A histidine stood out on the helical surface in this story, its ring set among small alanines, greasy leucines and charged side chains. The surface belonged to a DUF465 domain-containing protein from Undibacterium, and the binder was a nanobody.

The target, possibly one domain of the full protein: MDRIASMLPDLIQDLENFQRVLSELAIEEFELRKIESALEARSAHPANFPDLAKKRAQVSALKEAAAHLHSRLSGRIEQRQRDLFDQMPTFH

The starting nanobody: QVQLQESGGGLVQAGGSLRLSCTYSGQIYKLIGMGWFRQAPGKERETVATISLGSGRTQYADAVKGRFTISRDNAKDTVYLEMNSLKPEDTAVYYCASLLVNRDGVRYENWGQGTQVTVSS

The two are predicted to dock like this:
């Protein structure tokens, strides 16, 4: 019980971090999609966006950050489920 | 800021094994990867192995492929370097570093103090 209760602040922090990364990713992805749509429609030139490669790398890196936090959350949730299951009586 | 704690270095005979650990903490929300690097006396620091904390994808320097394994445990905020079949040329100070996404790019930041690995013949 004390171990499970002590994990709650860490889980809250992980969820807050996940929300922060997802919010930042949504903004950057929206901006990138606008640029790519304009290039695809030929209403703008790549020279109008000198930082395009950097923006693509930023979006990719934010996706990696989100994947890291998701992996942490999944691991912590699975450990909590295992701990609770190990405390339960066996049923047949 | 990401803070790093390295451990596991030491003296070992050629053919032996060591496991290095790097525990990270702090502001990890933009932390995307970890790497192990080494610097032998009189030489520049070189990449040994890297891992994506999200996907688990790894990369290795040619000199260590098949002998070293980088791994992660995201629940423990730890990355490991398992070093097998050690050779005298693996002797170096080994550093871990964190890969972060910032406004101005993606780069390794926040280096450990290093842990000495010495392989005797």
């Amino acid at each position: 019980m004390d171990r499970i209760a002590s994990m709650l602040p860490d889980l809250i922090q992980d969820l807050e971090n996940f929300q922060r990364v997802l919010s930042e990713l949504a903004i950057e992805e929206f901006e990138l999609r606008k640029i790519e749509s304009a290039l695809e429609a030929r209403s703008a030139h790549p020279a109008n966006f000198p930082d395009l490669a950097k923006k693509r790398a930023q979006v990719s890196a934010l996706k990696e950050a989100a994947a890291h936090l998701h992996s942490r959350l999944s691991g912590r949730i699975e450990q909590r489920q295992r701990d609770l299951f190990d405390q339960m009586p066996t049923f047949h | 800021q990401v803070q790093l704690q390295e451990s596991g270095g030491g003296l070992v005979q050629a053919g032996g094994s060591l496991r290095l650990s790097c525990t990270y903490s702090g502001q990890i929300y933009k932390l995307i990867g970890m790497g192990w690097f080494r610097q032998a006396p009189g030489k520049e620091r070189e990449t040994v192995a890297t891992i994506s904390l999200g996907s688990g994808r790894t990369q290795y320097a040619d000199a260590v492929k098949g002998r070293f394994t980088i791994s992660r445990d995201n629940a423990k905020d730890t990355v490991y370097l398992e070093m097998n079949s050690l050779k005298p040329e693996d002797t170096a100070v080994y550093y871990c570093a964190s890969l972060l996404v910032n406004r101005d790019g993606v780069r390794y930041e926040n280096w450990g103090q290093g842990t000495q690995v010495t392989v005797s013949s």

Every structure and every effect on binding came from a prediction model, and none from an experiment. Residues were numbered sequentially along each chain, without an antibody numbering scheme. At the outset, the model could not place the nanobody with confidence.

## Step 1: Y29S

The predicted effect of Y29S, in CDR1, was unfavorable. Neither the large aromatic tyrosine nor the small polar serine gave a reliable pose, so contacts could not explain the loss. The starting design remained the running best.

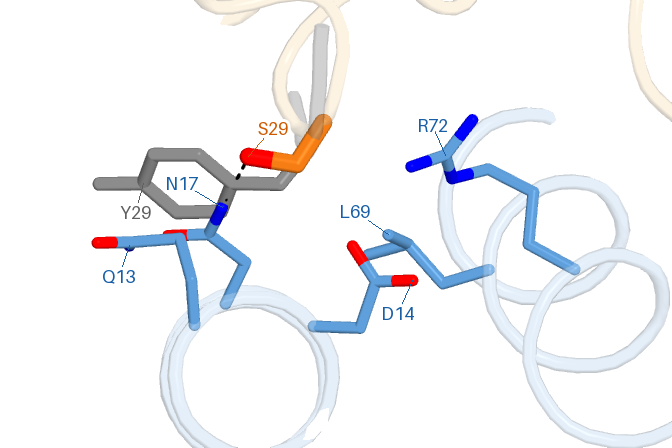
Y29S near target Asn17, Leu69 and Arg72, with the old binder laid onto the new pose, the old side chain gray, the new one orange and target residues blue. The close-ups each come from a single predicted structure, whose polar contacts are dashed; the discussion ignores those that don't recur across predictions.

## Step 2: Y29I and V106I

Together, Y29I and V106I improved predicted binding, and both were carried forward. A pose now emerged. In CDR1, Ile29 lay against target Asn17, Arg20 and Val21, while in CDR3, Ile106 met target Ala57 and Ala61. Branched hydrocarbon plausibly suited both patches, but neither edit could take the credit alone.

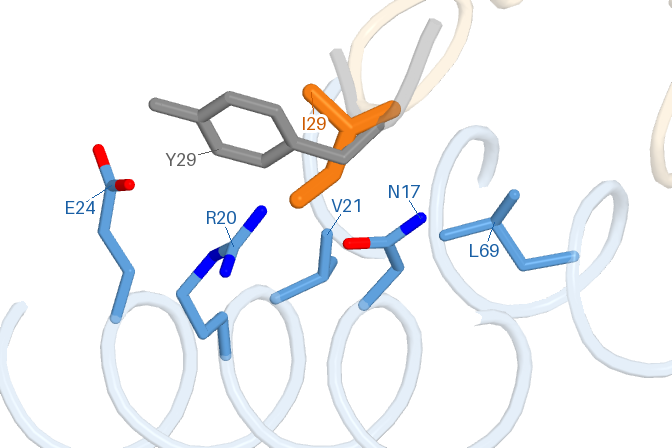
Y29I with target Asn17, Arg20 and Val21.

## Step 3: I106N

With I106N in place, the binder was predicted to outbind the running best, and the edit was kept. The polar asparagine gave up the contacts with target Ala57 and Ala61 and found no steady partner. Meanwhile, binder Val101 gained target Leu62. Perhaps releasing one part of CDR3 let another settle.

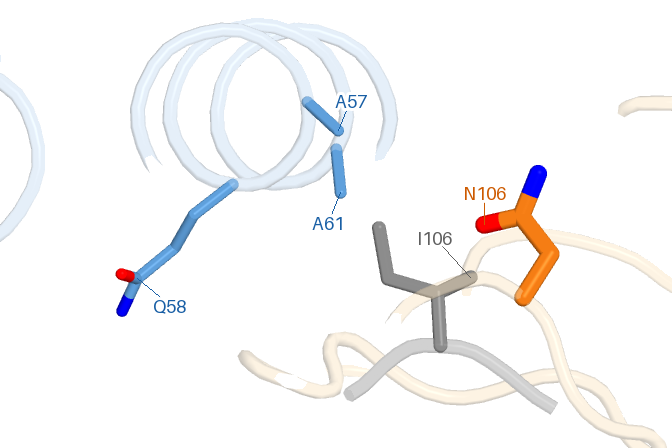
I106N with target Ala57, Gln58 and Ala61.

## Step 4: L31F

The binder bearing L31F fell far below the running best in the prediction. Leu31, in CDR1, had rested against target His68 and hydrogen-bonded to it through the backbone. With phenylalanine, the model lost its confidence in the pose, possibly because a rigid ring could not fit that close approach.

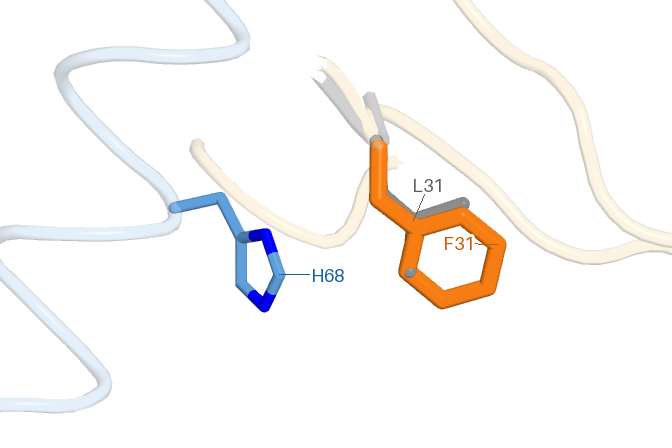
L31F with target His68.

## Step 5: I32W and L53F

The computed effect of I32W with L53F was strongly unfavorable. Binder Ile32 had covered target Ala61, Glu64 and Ala65, and Leu53 in CDR2 had leaned on target His68. The two aromatics left no dependable pose. Crowding against the helix seemed likely, though either edit could have been responsible.

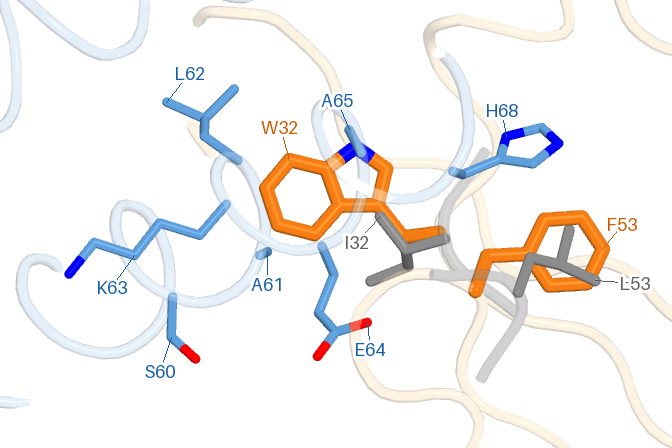
I32W and L53F near target Ala61, Glu64, Ala65 and His68, with the variant laid onto the earlier pose.

## Step 6: R103N

R103N, in CDR3, sharply reduced predicted binding. Arg103 had no steady partner, whereas Asn103 made a backbone hydrogen bond to target Gln58. Binder Asn74 also gained a backbone hydrogen bond to target Arg72, Asp104 reached target Lys54, and Arg107 formed a salt bridge with target Glu64.

However, binder Ile32 lost target Ala61, and binder Ser52 and Ser55 lost hydrogen bonds to Glu64. The interface had apparently shifted, and the new contacts did not seem to repay the loss of the old.

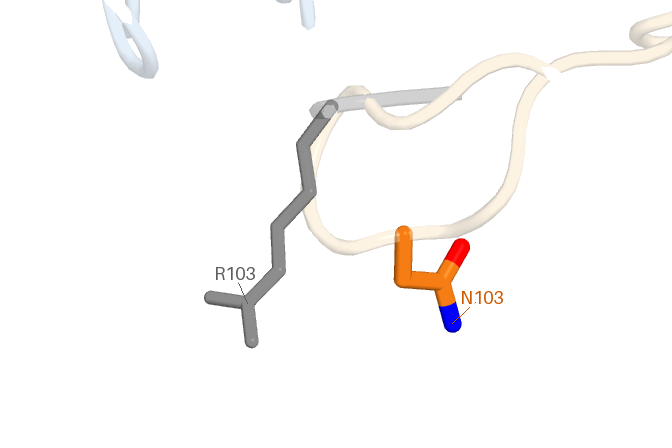
R103N, with the old binder laid onto the new pose and no target residue close enough to draw.

## Step 7: I28M

With I28M in CDR1, the modelled binder underperformed the running best. Methionine lay against target Arg72 as isoleucine had. Binder Asp77 gained a salt bridge with target Arg76, but Val101 lost target Leu62. The longer, more flexible side chain may have tipped the binder away from that hydrophobic contact.

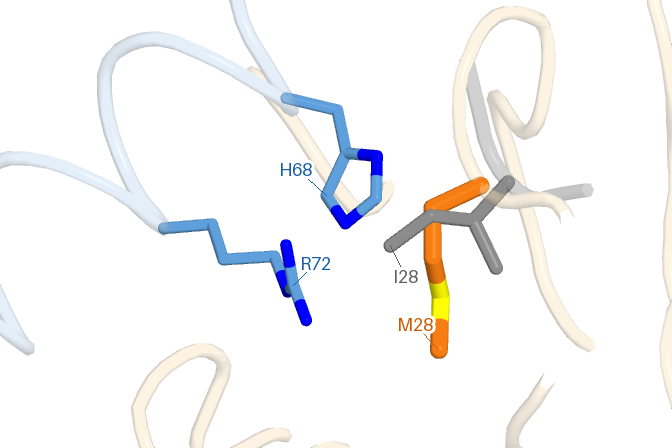
I28M with target His68 and Arg72.

## Step 8: S52T

The binder bearing S52T outperformed the running best in the prediction and took its place. In CDR2, threonine kept serine's hydrogen bond to target Glu64 and also nestled against that residue, while binder Ser55 gained another hydrogen bond to it. The extra methyl group probably improved the fit without sacrificing the hydroxyl.

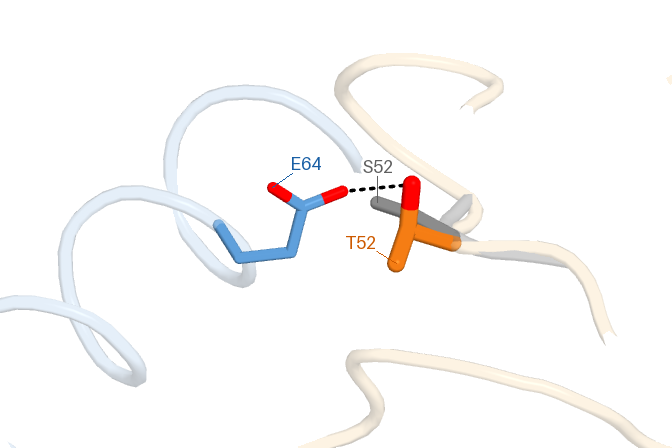
S52T with target Glu64.

## Step 9: I32K and V101Y

The predicted effect of I32K with V101Y was a large loss. Lys32 only grazed target Ala61 and Glu64, and it lost the Ala65 contact that isoleucine had made. Tyr101 kept target Ala61 but, unlike valine, missed Leu62. Binder Leu31 also lost its backbone hydrogen bond to target His68, and Thr52 its snug fit against Glu64. A charge and a bulky ring seemed a poor match for this largely nonpolar patch, though their effects could not be separated.

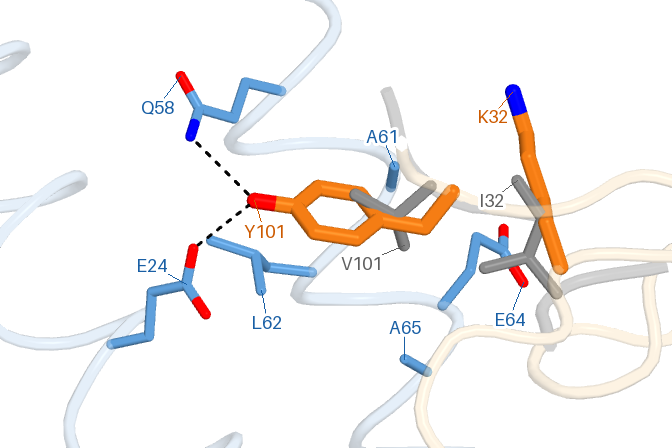
I32K and V101Y with target Ala61, Leu62, Glu64 and Ala65.

## Step 10: I28Y and T52Y

I28Y and T52Y together lowered predicted binding. Tyr28 still lay against target Arg72 and Tyr52 against target Glu64, but the hydrogen bond from position 52 was gone. Tyrosine carries its hydroxyl much farther out than threonine, which might explain that loss, although either edit could have hurt.

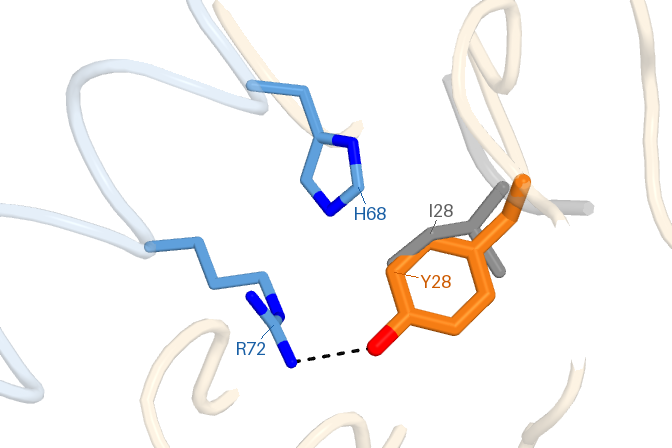
I28Y with target His68 and Arg72.

## Step 11: L53Y

With L53Y in place, the binder was expected to fall far short of the running best. Leucine's contact with target His68 gave way to an uncertain pose. As at position 31, an aromatic ring beside this histidine seemed to fit less well than leucine.

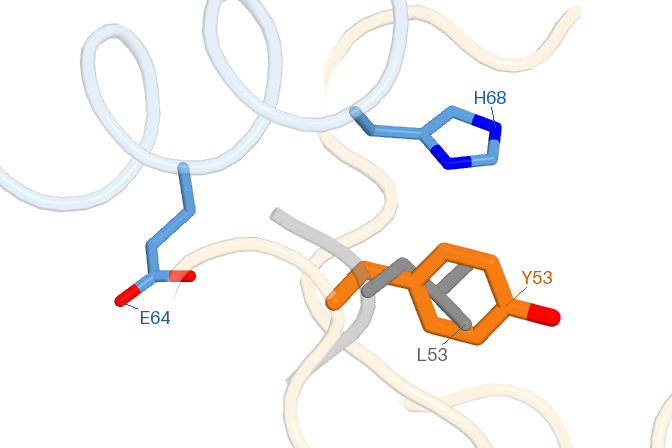
L53Y with target Glu64 and His68.

## Step 12: S55Q

The binder bearing S55Q, in CDR2, performed about like the running best in the prediction, and the edit was not kept. Glutamine retained the backbone hydrogen bond to target Glu64 and traded serine's side-chain hydrogen bond for simple contact with that residue.

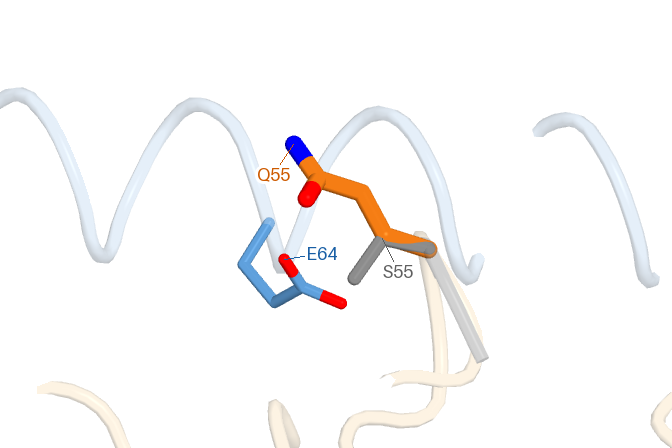
S55Q with target Glu64.

## Step 13: S55V

The computed effect of S55V was essentially null, so serine stayed. Valine preserved only the backbone hydrogen bond to target Glu64. Together with the glutamine result, this suggested that the backbone mattered more here than the hydroxyl.

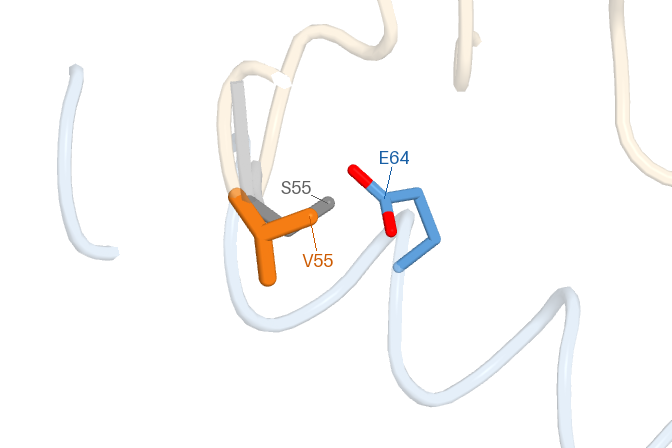
S55V with target Glu64.

## Step 14: G54L

G54L, also in CDR2, cut predicted binding severely. Gly54 had made a backbone hydrogen bond to target Glu64, and with leucine the model could no longer settle on a pose. Glycine can approach closely and adopt turns that other residues resist, and either property might have been needed.

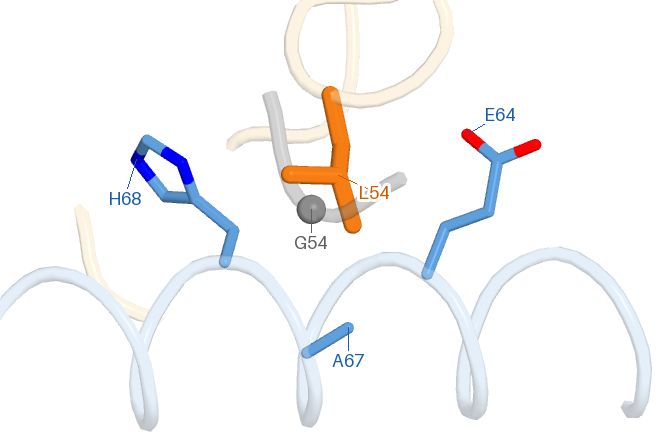
G54L with target Glu64, Ala67 and His68.

## Step 15: G54Y

With G54Y in place, the modelled binder trailed the running best by a wide margin. Again, glycine's backbone hydrogen bond to target Glu64 gave way to an unreliable pose, consistent with there being little room for a side chain.

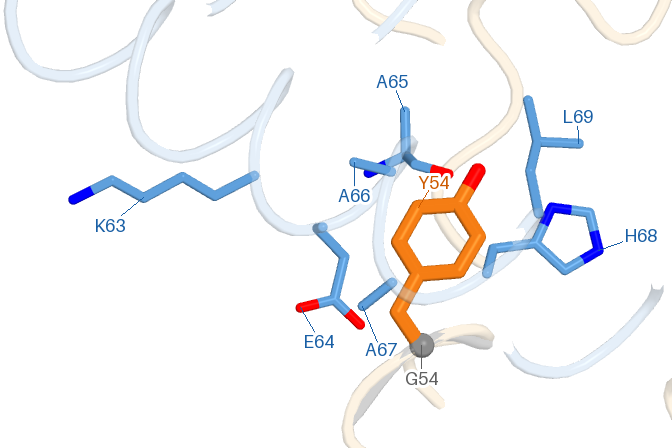
G54Y near target Glu64, Ala67 and His68, with the variant laid onto the earlier pose.

## Step 16: L53M and G54D

The binder bearing L53M and G54D was predicted to do far worse than the running best. These edits replaced the leucine against target His68 and the glycine bonded to target Glu64, and no convincing pose remained. Aspartate might have been repelled by Glu64, but uncharged replacements had fared badly too, so losing glycine was the simpler explanation. Methionine's own effect stayed unknown.

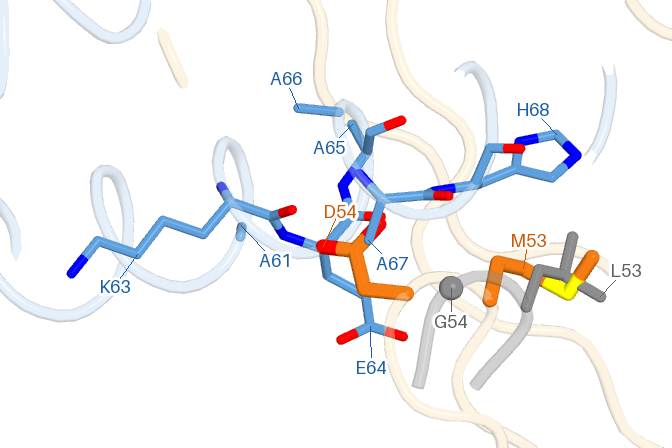
L53M and G54D near target Glu64, Ala67 and His68, with the variant laid onto the earlier pose.

## Step 17: I29T and G54R

The predicted effect of I29T with G54R was strongly unfavorable. Binder Ile29 had touched target Asn17, Arg20 and Val21, and Gly54 had bonded to target Glu64, but the variant could not be placed with confidence. Even a charge complementary to Glu64 brought no rescue, although the more polar threonine might have shared the blame.

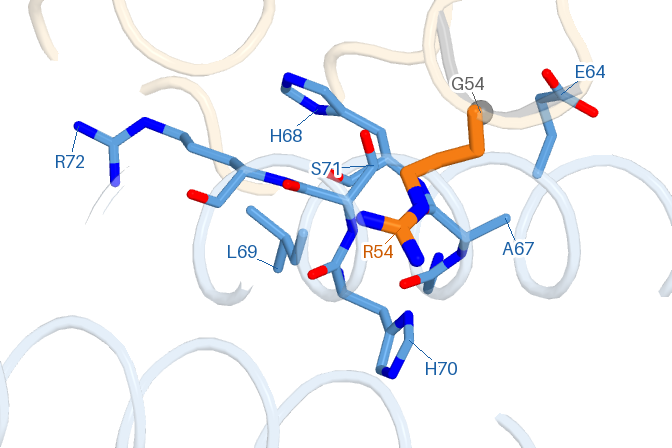
G54R near target Glu64, Ala67 and His68, with the variant laid onto the earlier pose.

## What the target favored

The best design overall came from step 8 and carried Y29I, S52T and V106N relative to the start. It was predicted to bind far better than the starting nanobody, with moderate confidence in the interface.

Its sequence: QVQLQESGGGLVQAGGSLRLSCTYSGQIIKLIGMGWFRQAPGKERETVATITLGSGRTQYADAVKGRFTISRDNAKDTVYLEMNSLKPEDTAVYYCASLLVNRDGNRYENWGQGTQVTVSS

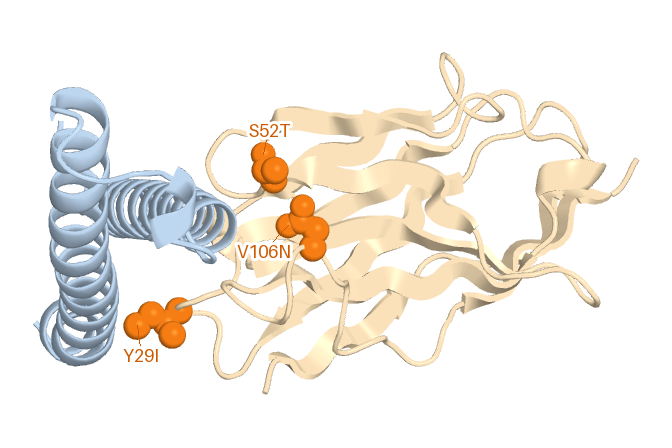
The final complex, with the target pale blue, the binder pale orange and the side chains that differ from the start as orange spheres.

The predictions favored a close fit around target Glu64 and His68. For Glu64, that meant a small hydroxyl-bearing side chain at binder position 52, best as threonine, and backbone hydrogen bonds from Gly54 and position 55, where serine, glutamine and valine served about equally. For His68, it meant leucines at binder positions 31 and 53.

Around that center, the predictions favored branched aliphatic side chains on the binder: Ile28 against target Arg72, Ile29 against Asn17, Arg20 and Val21, Ile32 over Ala61, Glu64 and Ala65, and Val101 on Ala61 and Leu62. Other contacts were present but untested. Binder Lys30 formed a salt bridge with target Glu24 and touched Leu62. In the framework, Asn74 met target His68, Ser71 and Arg72, hydrogen-bonding to Ser71, while Ala75 touched target Gly75 and Asp77 formed a salt bridge with Arg72.

In CDR3, the predictions preferred Arg103 to asparagine and Asn106 to isoleucine, although neither held the target steadily. They argued against aromatic rings beside target His68, against replacing binder Gly54, and against gaining outlying contacts at the expense of those on target Ala61, Leu62 and Glu64.